Student: Two sequences to start from. The target is a transposase from Bacteria, possibly just one domain of it: MTEARQKLDIPFNSDTEIMEMVEQFEQCRWPYERWTHRAHLGVAATYLQRFPFDLALQRVRHHIQQYNQKCGDPNGYHETVTILFMCKARSYLQGQTPGTPLTAAVDSLTQECNKQWLLRYYTAERLWSSEAKHSWLEPDLQMLDF
The binder is a minibinder of 78 residues, and this is its starting sequence: NDDEFEAMLEVLRQMLNSGLTPEQRRIVRKLYRRVLRLKVRNWFRNYGFIEEDDEEEFEEILEEFERRVERLRRRRRQ

Modelled complex:
Amino acid sequence: MTEARQKLDIPFNSDTEIMEMVEQFEQCRWPYERWTHRAHLGVAATYLQRFPFDLALQRVRHHIQQYNQKCGDPNGYHETVTILFMCKARSYLQGQTPGTPLTAAVDSLTQECNKQWLLRYYTAERLWSSEAKHSWLEPDLQMLDF
Amino acid sequence: NDDEFEAMLEVLRQMLNSGLTPEQRRIVRKLYRRVLRLKVRNWFRNYGFIEEDDEEEFEEILEEFERRVERLRRRRRQ
Repeated sequence: MTEARQKLDIPFNSDTEIMEMVEQFEQCRWPYERWTHRAHLGVAATYLQRFPFDLALQRVRHHIQQYNQKCGDPNGYHETVTILFMCKARSYLQGQTPGTPLTAAVDSLTQECNKQWLLRYYTAERLWSSEAKHSWLEPDLQMLDF
Repeated sequence: NDDEFEAMLEVLRQMLNSGLTPEQRRIVRKLYRRVLRLKVRNWFRNYGFIEEDDEEEFEEILEEFERRVERLRRRRRQ
């Protein structure tokens, strides 16, 4: 877990490519080098299109933990960050023009949901506490505005 | 690696809850913040945030937000 493995942020070229990634991720066959922030958002956005929020979250939680155990960082799952990104993704998808490709949403979310964006709402102490990792913890800097 | 950072943070939290002098407490707080920055950096890397000059930019972002947090803490104590 301490080995620095380089990851590659490669945009998805089509909604079909996102669906193929989600399938391979669910089968724990998606390559770790492409298990990026973009890929996380691709999975989240796909599930939010298919399922109500609570069910989408349950599926994201389950599959990220399963993938992490087999292919990734076994203790990498983070509940508050996951919910935060999914809330943002839901808000973004609800505001889109119908028929907009999912790739456009994933690209925009990847750029907007950056490190600086996270730290707009949470101090590092709060967000990387044990409490925030294992359960939803409310922001300490700014209320969610999405 | 994450387990190592968390173990270090737990030790430092216990020290901060002990009878430290003001100078010792300041030193321990600085070390705590540094370990936390390493833990956060490691998490971002494993999660897959990939940006050029990532480490330098990341440190600048954390420093900016730490300054903002100190400002908020001063206001709340007043």
Where do they meet?

Tutor: Mostly along the binder's second and third helices and the loop between them. On helix 2, the binder's L36 and V40 lie against the target's A124, E125 and W128, W43 and F44 reach the target's H78, V81, K115, L118 and W128, and Y47 sits among the target's H37, H40 and F85. The loop residue F49 also touches H37 and F85, along with N114 and K115. On helix 3, the binder's I61, F65 and V69 face the target's Q116, L119, R120 and T123. All of this, structures and changes in binding alike, is computed; nothing here is measured.

Student: The first variant is F44→R + Y47→F + L62→M + V69→I. F44 touches the target's K115, L118 and W128; Y47 touches H37, H40 and F85; V69 touches T123; and L62 only grazes L119 and A124. What happens?

Tutor: It ranks worse, so the starting design remains the working design. The whole binder shifts. R44 keeps only K115, F47 ends up by the target's H78, V81 and W128, and M62 and I69 have no lasting contact. New salt bridges from the binder's D2 and D3 to the target's K133 don't make up for this. One likely factor is R44, which swaps an aromatic ring for a charge on a largely greasy patch, but four edits move together and none can be blamed alone.

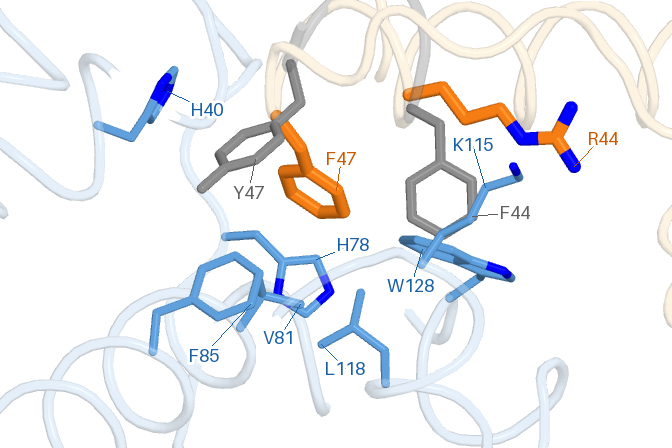
Close-up of F44→R and Y47→F, with the old side chains in gray, the new ones in orange and the target's residues, among them H40, F85, K115 and W128, in blue. Only one of the repeated predictions is pictured each time, with dashes for its possible hydrogen bonds; a bond that most other predictions lack is treated as absent in the text.

Student: Next is F65→N alone. On helix 3, F65 rests against the target's L119 and R120. Does a small polar residue belong there?

Tutor: Predicted binding is improved, and N65 joins the working design. Its side chain hydrogen-bonds to the backbone of the target's A124 while still touching L119 and T123. The likely reason is polarity: asparagine can pair with backbone groups that phenylalanine's side chain cannot.

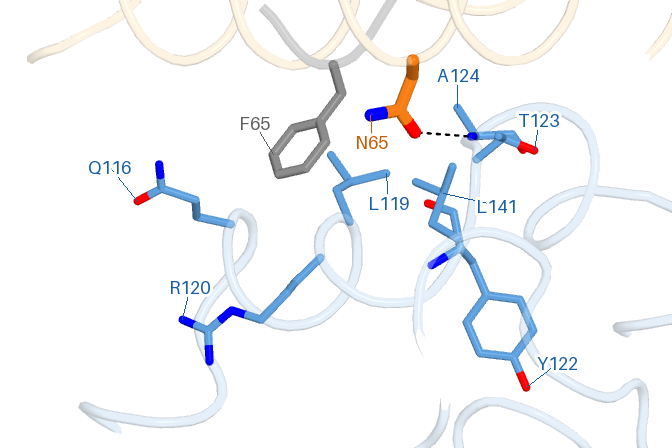
Close-up of F65→N beside the target's L119, Y122, T123 and A124.

Student: Then N46→R, near the end of helix 2. In the working design, N46 makes a hydrogen bond to the target's K7 through its own backbone. What does a long, positive side chain do?

Tutor: Predicted binding is essentially unchanged, so N46 stays. The backbone hydrogen bond to K7 survives, and R46 adds a salt bridge with the target's D73. Opposite charges attract, but a charged pair often gives up favorable contact with water to form, which may be why the gain doesn't show.

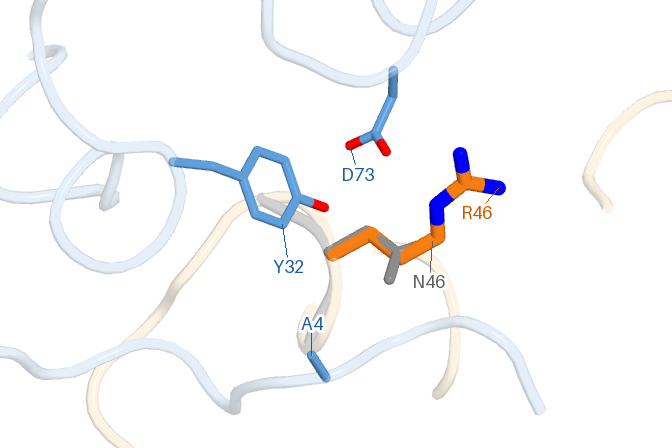
Close-up of N46→R with the target's A4, Y32 and D73.

Student: The next variant is F49→Y + R68→K. F49 touches the target's H37, F85, N114 and K115 from the loop, and R68 lies against L141 from helix 3.

Tutor: This pair is expected to help, and both edits are carried forward. Y49 keeps H37, N114 and K115, loses F85, and gains hydrogen bonds to H37 and to the backbone of C113. K68 stays against L141, much as arginine did. The new hydrogen bonds are a plausible source of the gain, but the two edits aren't separated here.

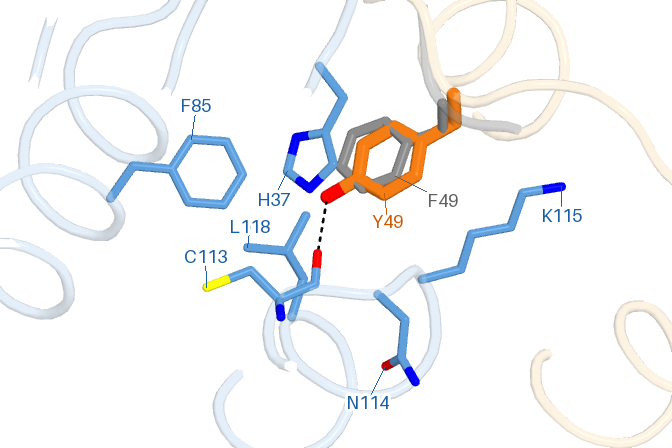
Close-up of F49→Y near the target's H37, C113, N114 and K115.

Student: So Y49 is now in the working design. What about Y49→F + E51→L? That gives up the hydroxyl, and E51 has no steady contact with the target.

Tutor: Predicted affinity hardly moves, and the working design stands. F49 still touches the target's H37, N114 and K115 but makes neither hydrogen bond. L51 now touches K115. Perhaps the aromatic ring matters more than the hydroxyl, though L51 could be hiding a small loss.

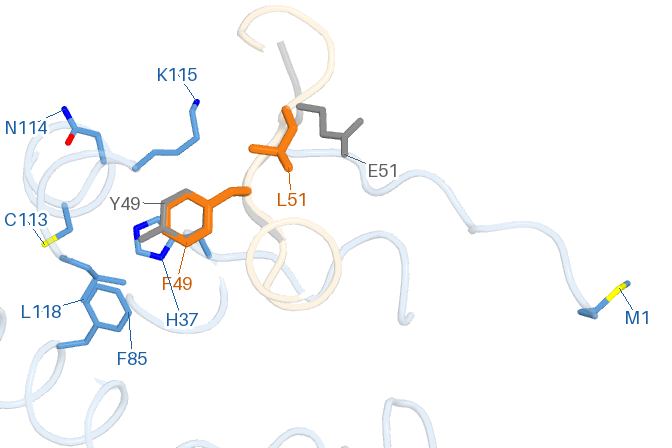
Close-up of Y49→F and E51→L around the target's H37, C113, N114 and K115.

Student: Back to helix 2 with V40→I + F44→Y. V40 touches the target's W128, and F44 touches K115, L118 and W128.

Tutor: The variant ranks about level with the working design, which is kept. I40 still meets W128. Y44 holds K115 and W128 but lets go of L118. Both edits are mild: one greasy side chain for another, and one aromatic ring for another, which probably explains the small effect.

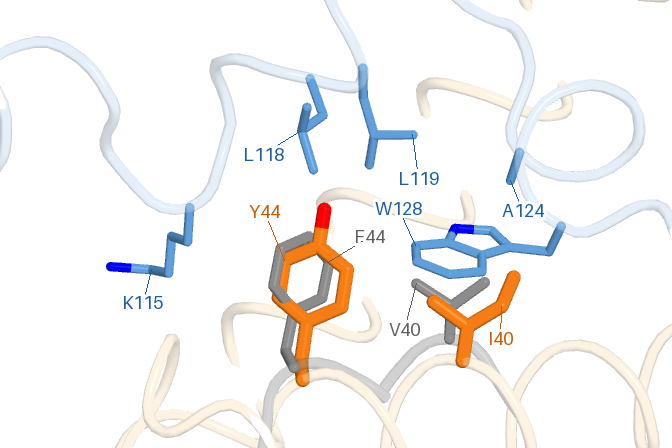
Close-up of V40→I and F44→Y with the target's K115, L118 and W128.

Student: And V40→S by itself? It is smaller and polar, where valine rests on the target's W128.

Tutor: No real change in predicted binding, so V40 remains. S40 still touches W128 and adds a hydrogen bond to it. That bond may offset the lost greasy surface. Contacts elsewhere also rearrange, with the binder's E6 now reaching the target's N75 and K133.

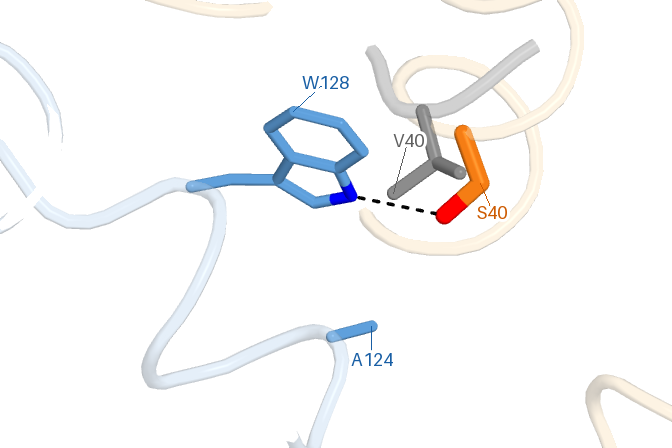
Close-up of V40→S beside the target's A124 and W128.

Student: Now N65→M. In the working design, N65 hydrogen-bonds to the backbone of the target's L119, Y122 and A124, and touches T123.

Tutor: This one is expected to hurt, and N65 stays. M65 finds plenty of greasy contact, with the target's L119, T123 and L141, but every one of those hydrogen bonds goes. Since this is a single edit, the comparison is clean. It fits the earlier result with phenylalanine: the spot seems to prefer a side chain that can pair with the target's backbone.

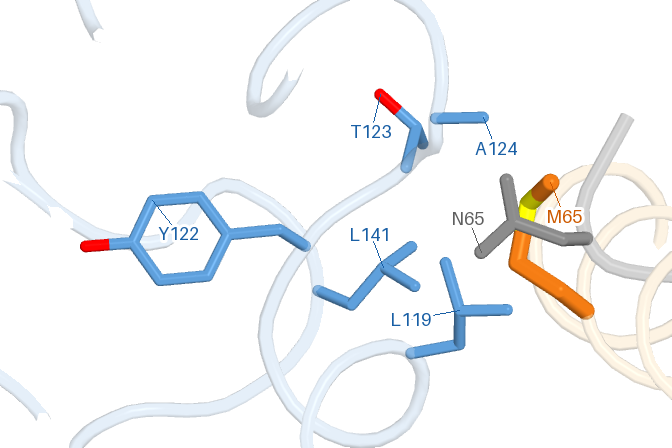
Close-up of N65→M among the target's L119, Y122, T123, A124 and L141.

Student: What if N65→M comes with company: L36→M + E57→K + I61→T + N65→M? L36 touches the target's A124 and E125, E57 hydrogen-bonds to Q116, and I61 touches Q116.

Tutor: It ranks worse, and the working design is unchanged. M36 keeps both of its contacts, K57 has none, T61 only brushes Q116 and L119, and M65 is left with L141. N65→M is already predicted to cost affinity alone, so it probably contributes here. What the other three add can't be told apart.

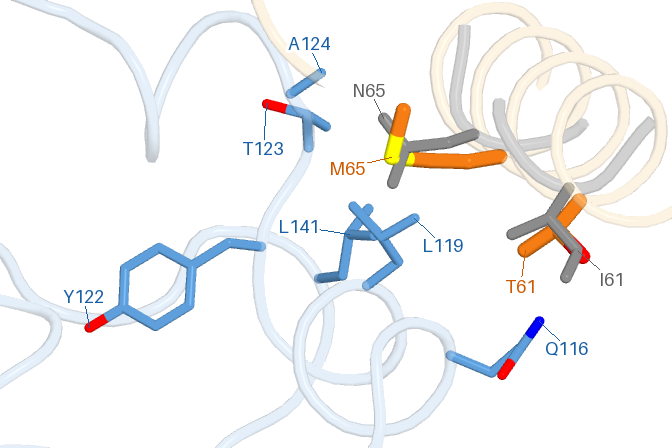
Close-up of I61→T and N65→M with the target's Q116, L119, A124 and L141.

Student: Then N46→D + Y47→M + Y49→Q + F58→M. N46 has its backbone bond to the target's K7 and touches D73. Y47 touches H37, H40 and F85 and also bonds H37 backbone to backbone. Y49 has its ring and hydrogen bonds near H37, and F58 touches K115 and L119.

Tutor: Predicted affinity falls a long way, and nothing is carried forward. M47 keeps H37 and H40 but loses F85, Q49 keeps only H37, and M58 keeps only K115. D46 still has its backbone bond to K7. Three aromatic rings disappear at once, which likely strips much of the contact around H37 and K115. Which of them matters most is unresolved.

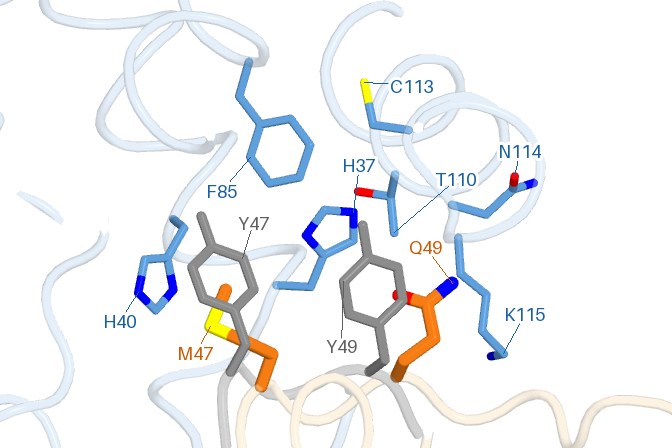
Close-up of Y47→M and Y49→Q with the target's H37, H40, F85 and K115.

Student: A single edit again, E57→R, on helix 3. E57 hydrogen-bonds to the target's Q116.

Tutor: Predicted binding is unchanged, and E57 stays. R57 has no steady contact with the target, while the binder's D53 picks up a salt bridge with the target's K115. The bond to Q116 seems to be worth little, or else its loss is balanced elsewhere.

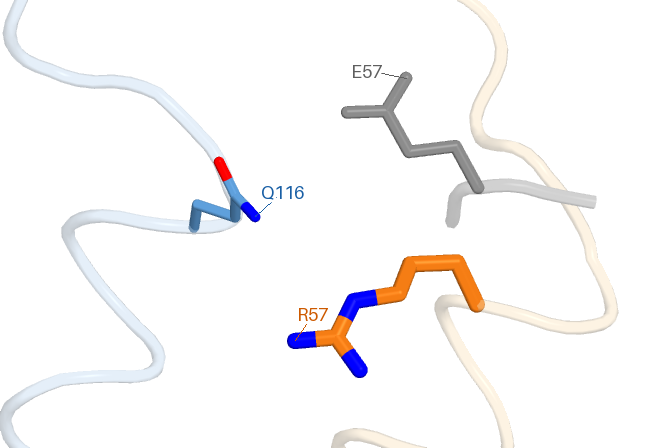
Close-up of E57→R near the target's Q116.

Student: Next, Y32→F + Y47→L + Y49→F + F58→W. Y32 hydrogen-bonds to the target's E125 and rests on it. The other three start from the contacts you've described.

Tutor: This is expected to reduce affinity, so the working design holds. F32 still touches E125 but loses the hydrogen bond. L47 keeps H40 and the backbone bond to H37, yet no longer rests on H37 or F85. F49 keeps H37 and N114, and W58 keeps K115 and L119. Losing the ring at 47 is a reasonable suspect, but the edits can't be untangled.

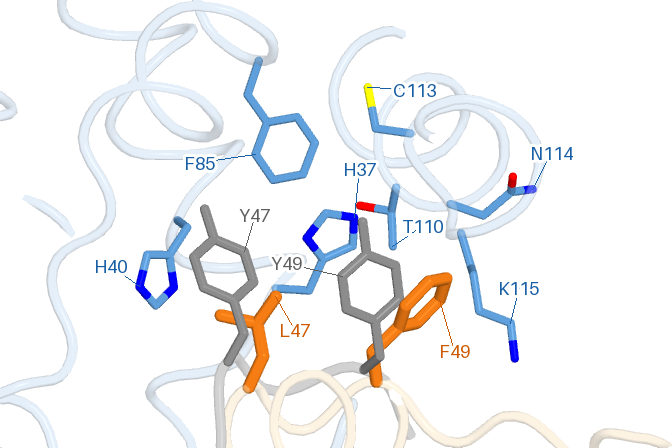
Close-up of Y47→L and Y49→F with the target's H37, H40, F85 and N114.

Student: Now L36→I + W43→Y + I61→V + L62→I. W43 touches the target's V81, L118 and W128, L36 touches A124 and E125, I61 touches Q116, and L62 barely meets L119.

Tutor: It ranks worse, and all four are dropped. Y43 holds V81 and W128 but loses L118. I36 keeps its contacts, V61 adds L119, and I62 still only grazes the target. The unedited Y47 also loses its contact with H37 and F85. Tyrosine covers less surface than tryptophan, which may matter, though the set doesn't isolate it.

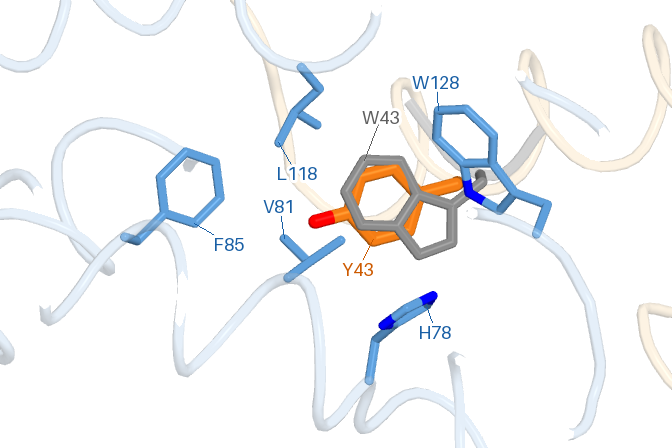
Close-up of W43→Y against the target's V81, L118 and W128.

Student: The next variant is L38→E + Y49→F + I61→L + V69→G. L38 has no steady contact with the target, I61 touches Q116 and V69 touches T123. Y49 would go back to phenylalanine.

Tutor: Predicted binding is improved, and all four edits enter the working design. E38 still touches nothing on the target. F49 keeps H37, N114 and K115 without the hydrogen bonds. L61 touches K115 and L119 as well as Q116, while G69 barely meets T123. The wider greasy contact of L61 is one possible contributor, but no single edit earns the credit.

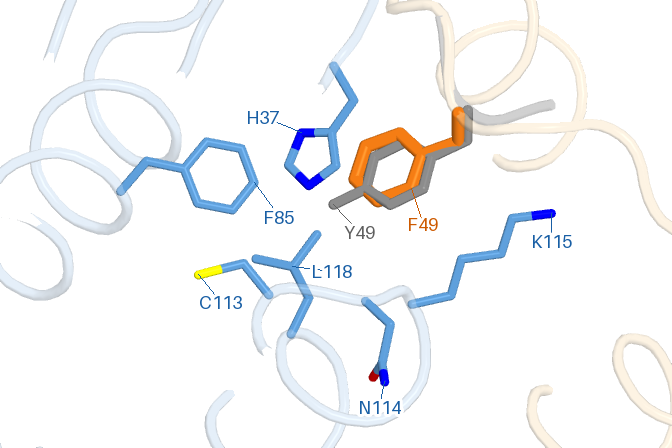
Close-up of Y49→F with the target's H37, C113, N114 and K115.

Student: From there, L36→Y + F44→E. L36 touches the target's A124 and E125, and F44 touches K115, L118 and W128. Glutamate should at least like K115.

Tutor: It does form a salt bridge with K115, yet the variant ranks far worse and is set aside. E44 loses L118 and W128. Y36 gains contact with W128 and a hydrogen bond to the backbone of A124 and E125, but the binder's Y32 lets go of E125. As with R44, a charge replaces an aromatic ring on a mostly greasy patch; how much Y36 adds to the damage is unknown.

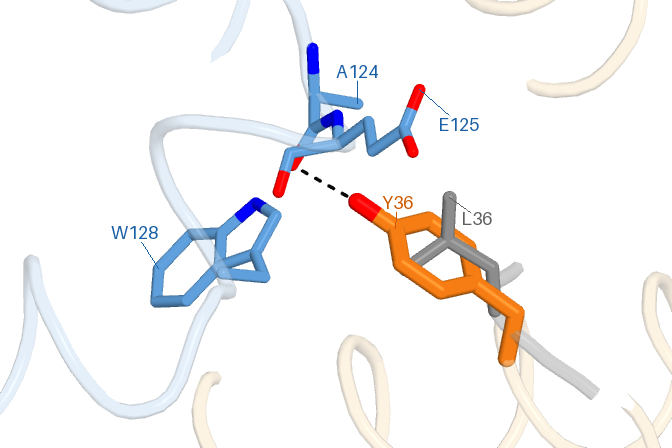
Close-up of L36→Y with the target's A124, E125 and W128.

Student: And D53→E, in the loop? D53 has no steady contact with the target.

Tutor: Predicted affinity stays about the same, so D53 is kept. The longer E53 reaches the target's K115 and forms a salt bridge. As with R46 and the target's D73, an added charge pair brings no visible gain, perhaps because both partners are already comfortable in water.

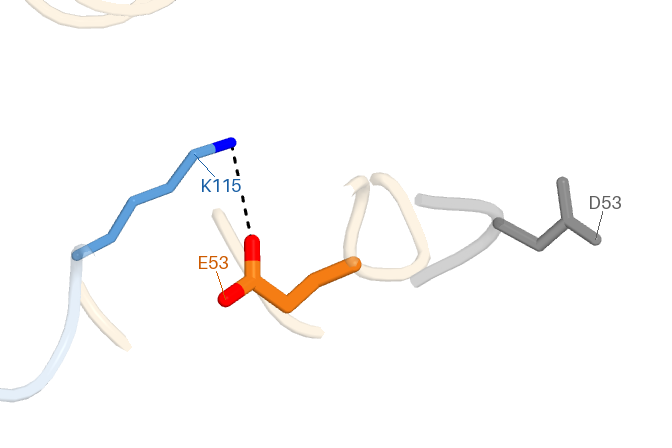
Close-up of D53→E near the target's K115, with the old binder laid onto the new pose.

Student: Which design comes out on top?

Tutor: The one carrying L38→E, I61→L, F65→N, R68→K and V69→G relative to the start, with F49 back to its original residue. It is predicted to bind far better than the starting design. Its sequence is: NDDEFEAMLEVLRQMLNSGLTPEQRRIVRKLYRRVLREKVRNWFRNYGFIEEDDEEEFEELLEENERKGERLRRRRRQ

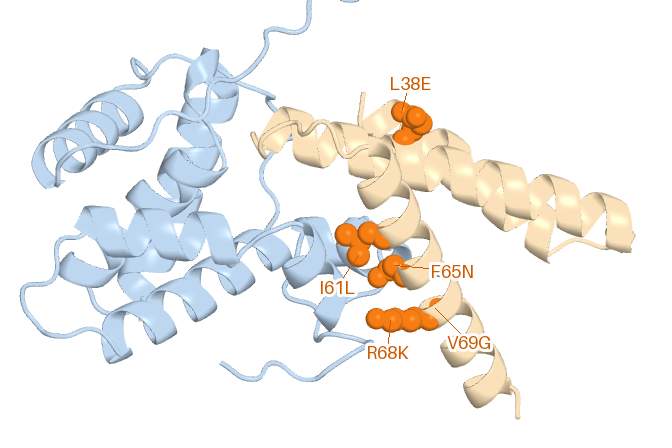
The whole final complex, with the target in pale blue, the binder in pale orange and the side chains that differ from the start as orange spheres.

Student: So what does this target want from a binder?

Tutor: The predictions speak most clearly at position 65: a small polar side chain, asparagine, that bonds to the backbone of the target's L119, Y122 and A124. Phenylalanine and methionine both rank worse there.

On helix 2, they favor keeping an aromatic residue at 44, against the target's K115, L118 and W128. Tyrosine is tolerated, while variants with arginine or glutamate there rank worse, always alongside other edits. Keeping Y47 by the target's H37, H40 and F85, and W43 by V81 and W128, is also favored, though neither is ever tested alone. Position 49 appears to want a ring near H37, N114 and K115, with or without the hydroxyl.

Position 40 is forgiving: valine, isoleucine and serine all come out about level. Leucine at 61 is promising but unproven, since it arrives with other edits.

As for what to avoid, the predictions warn against putting a charge in the greasy patch at 44 or trading the backbone-bonding N65 for greasy bulk. They also suggest not expecting much from extra salt bridges at the rim, to the target's D73 or K115.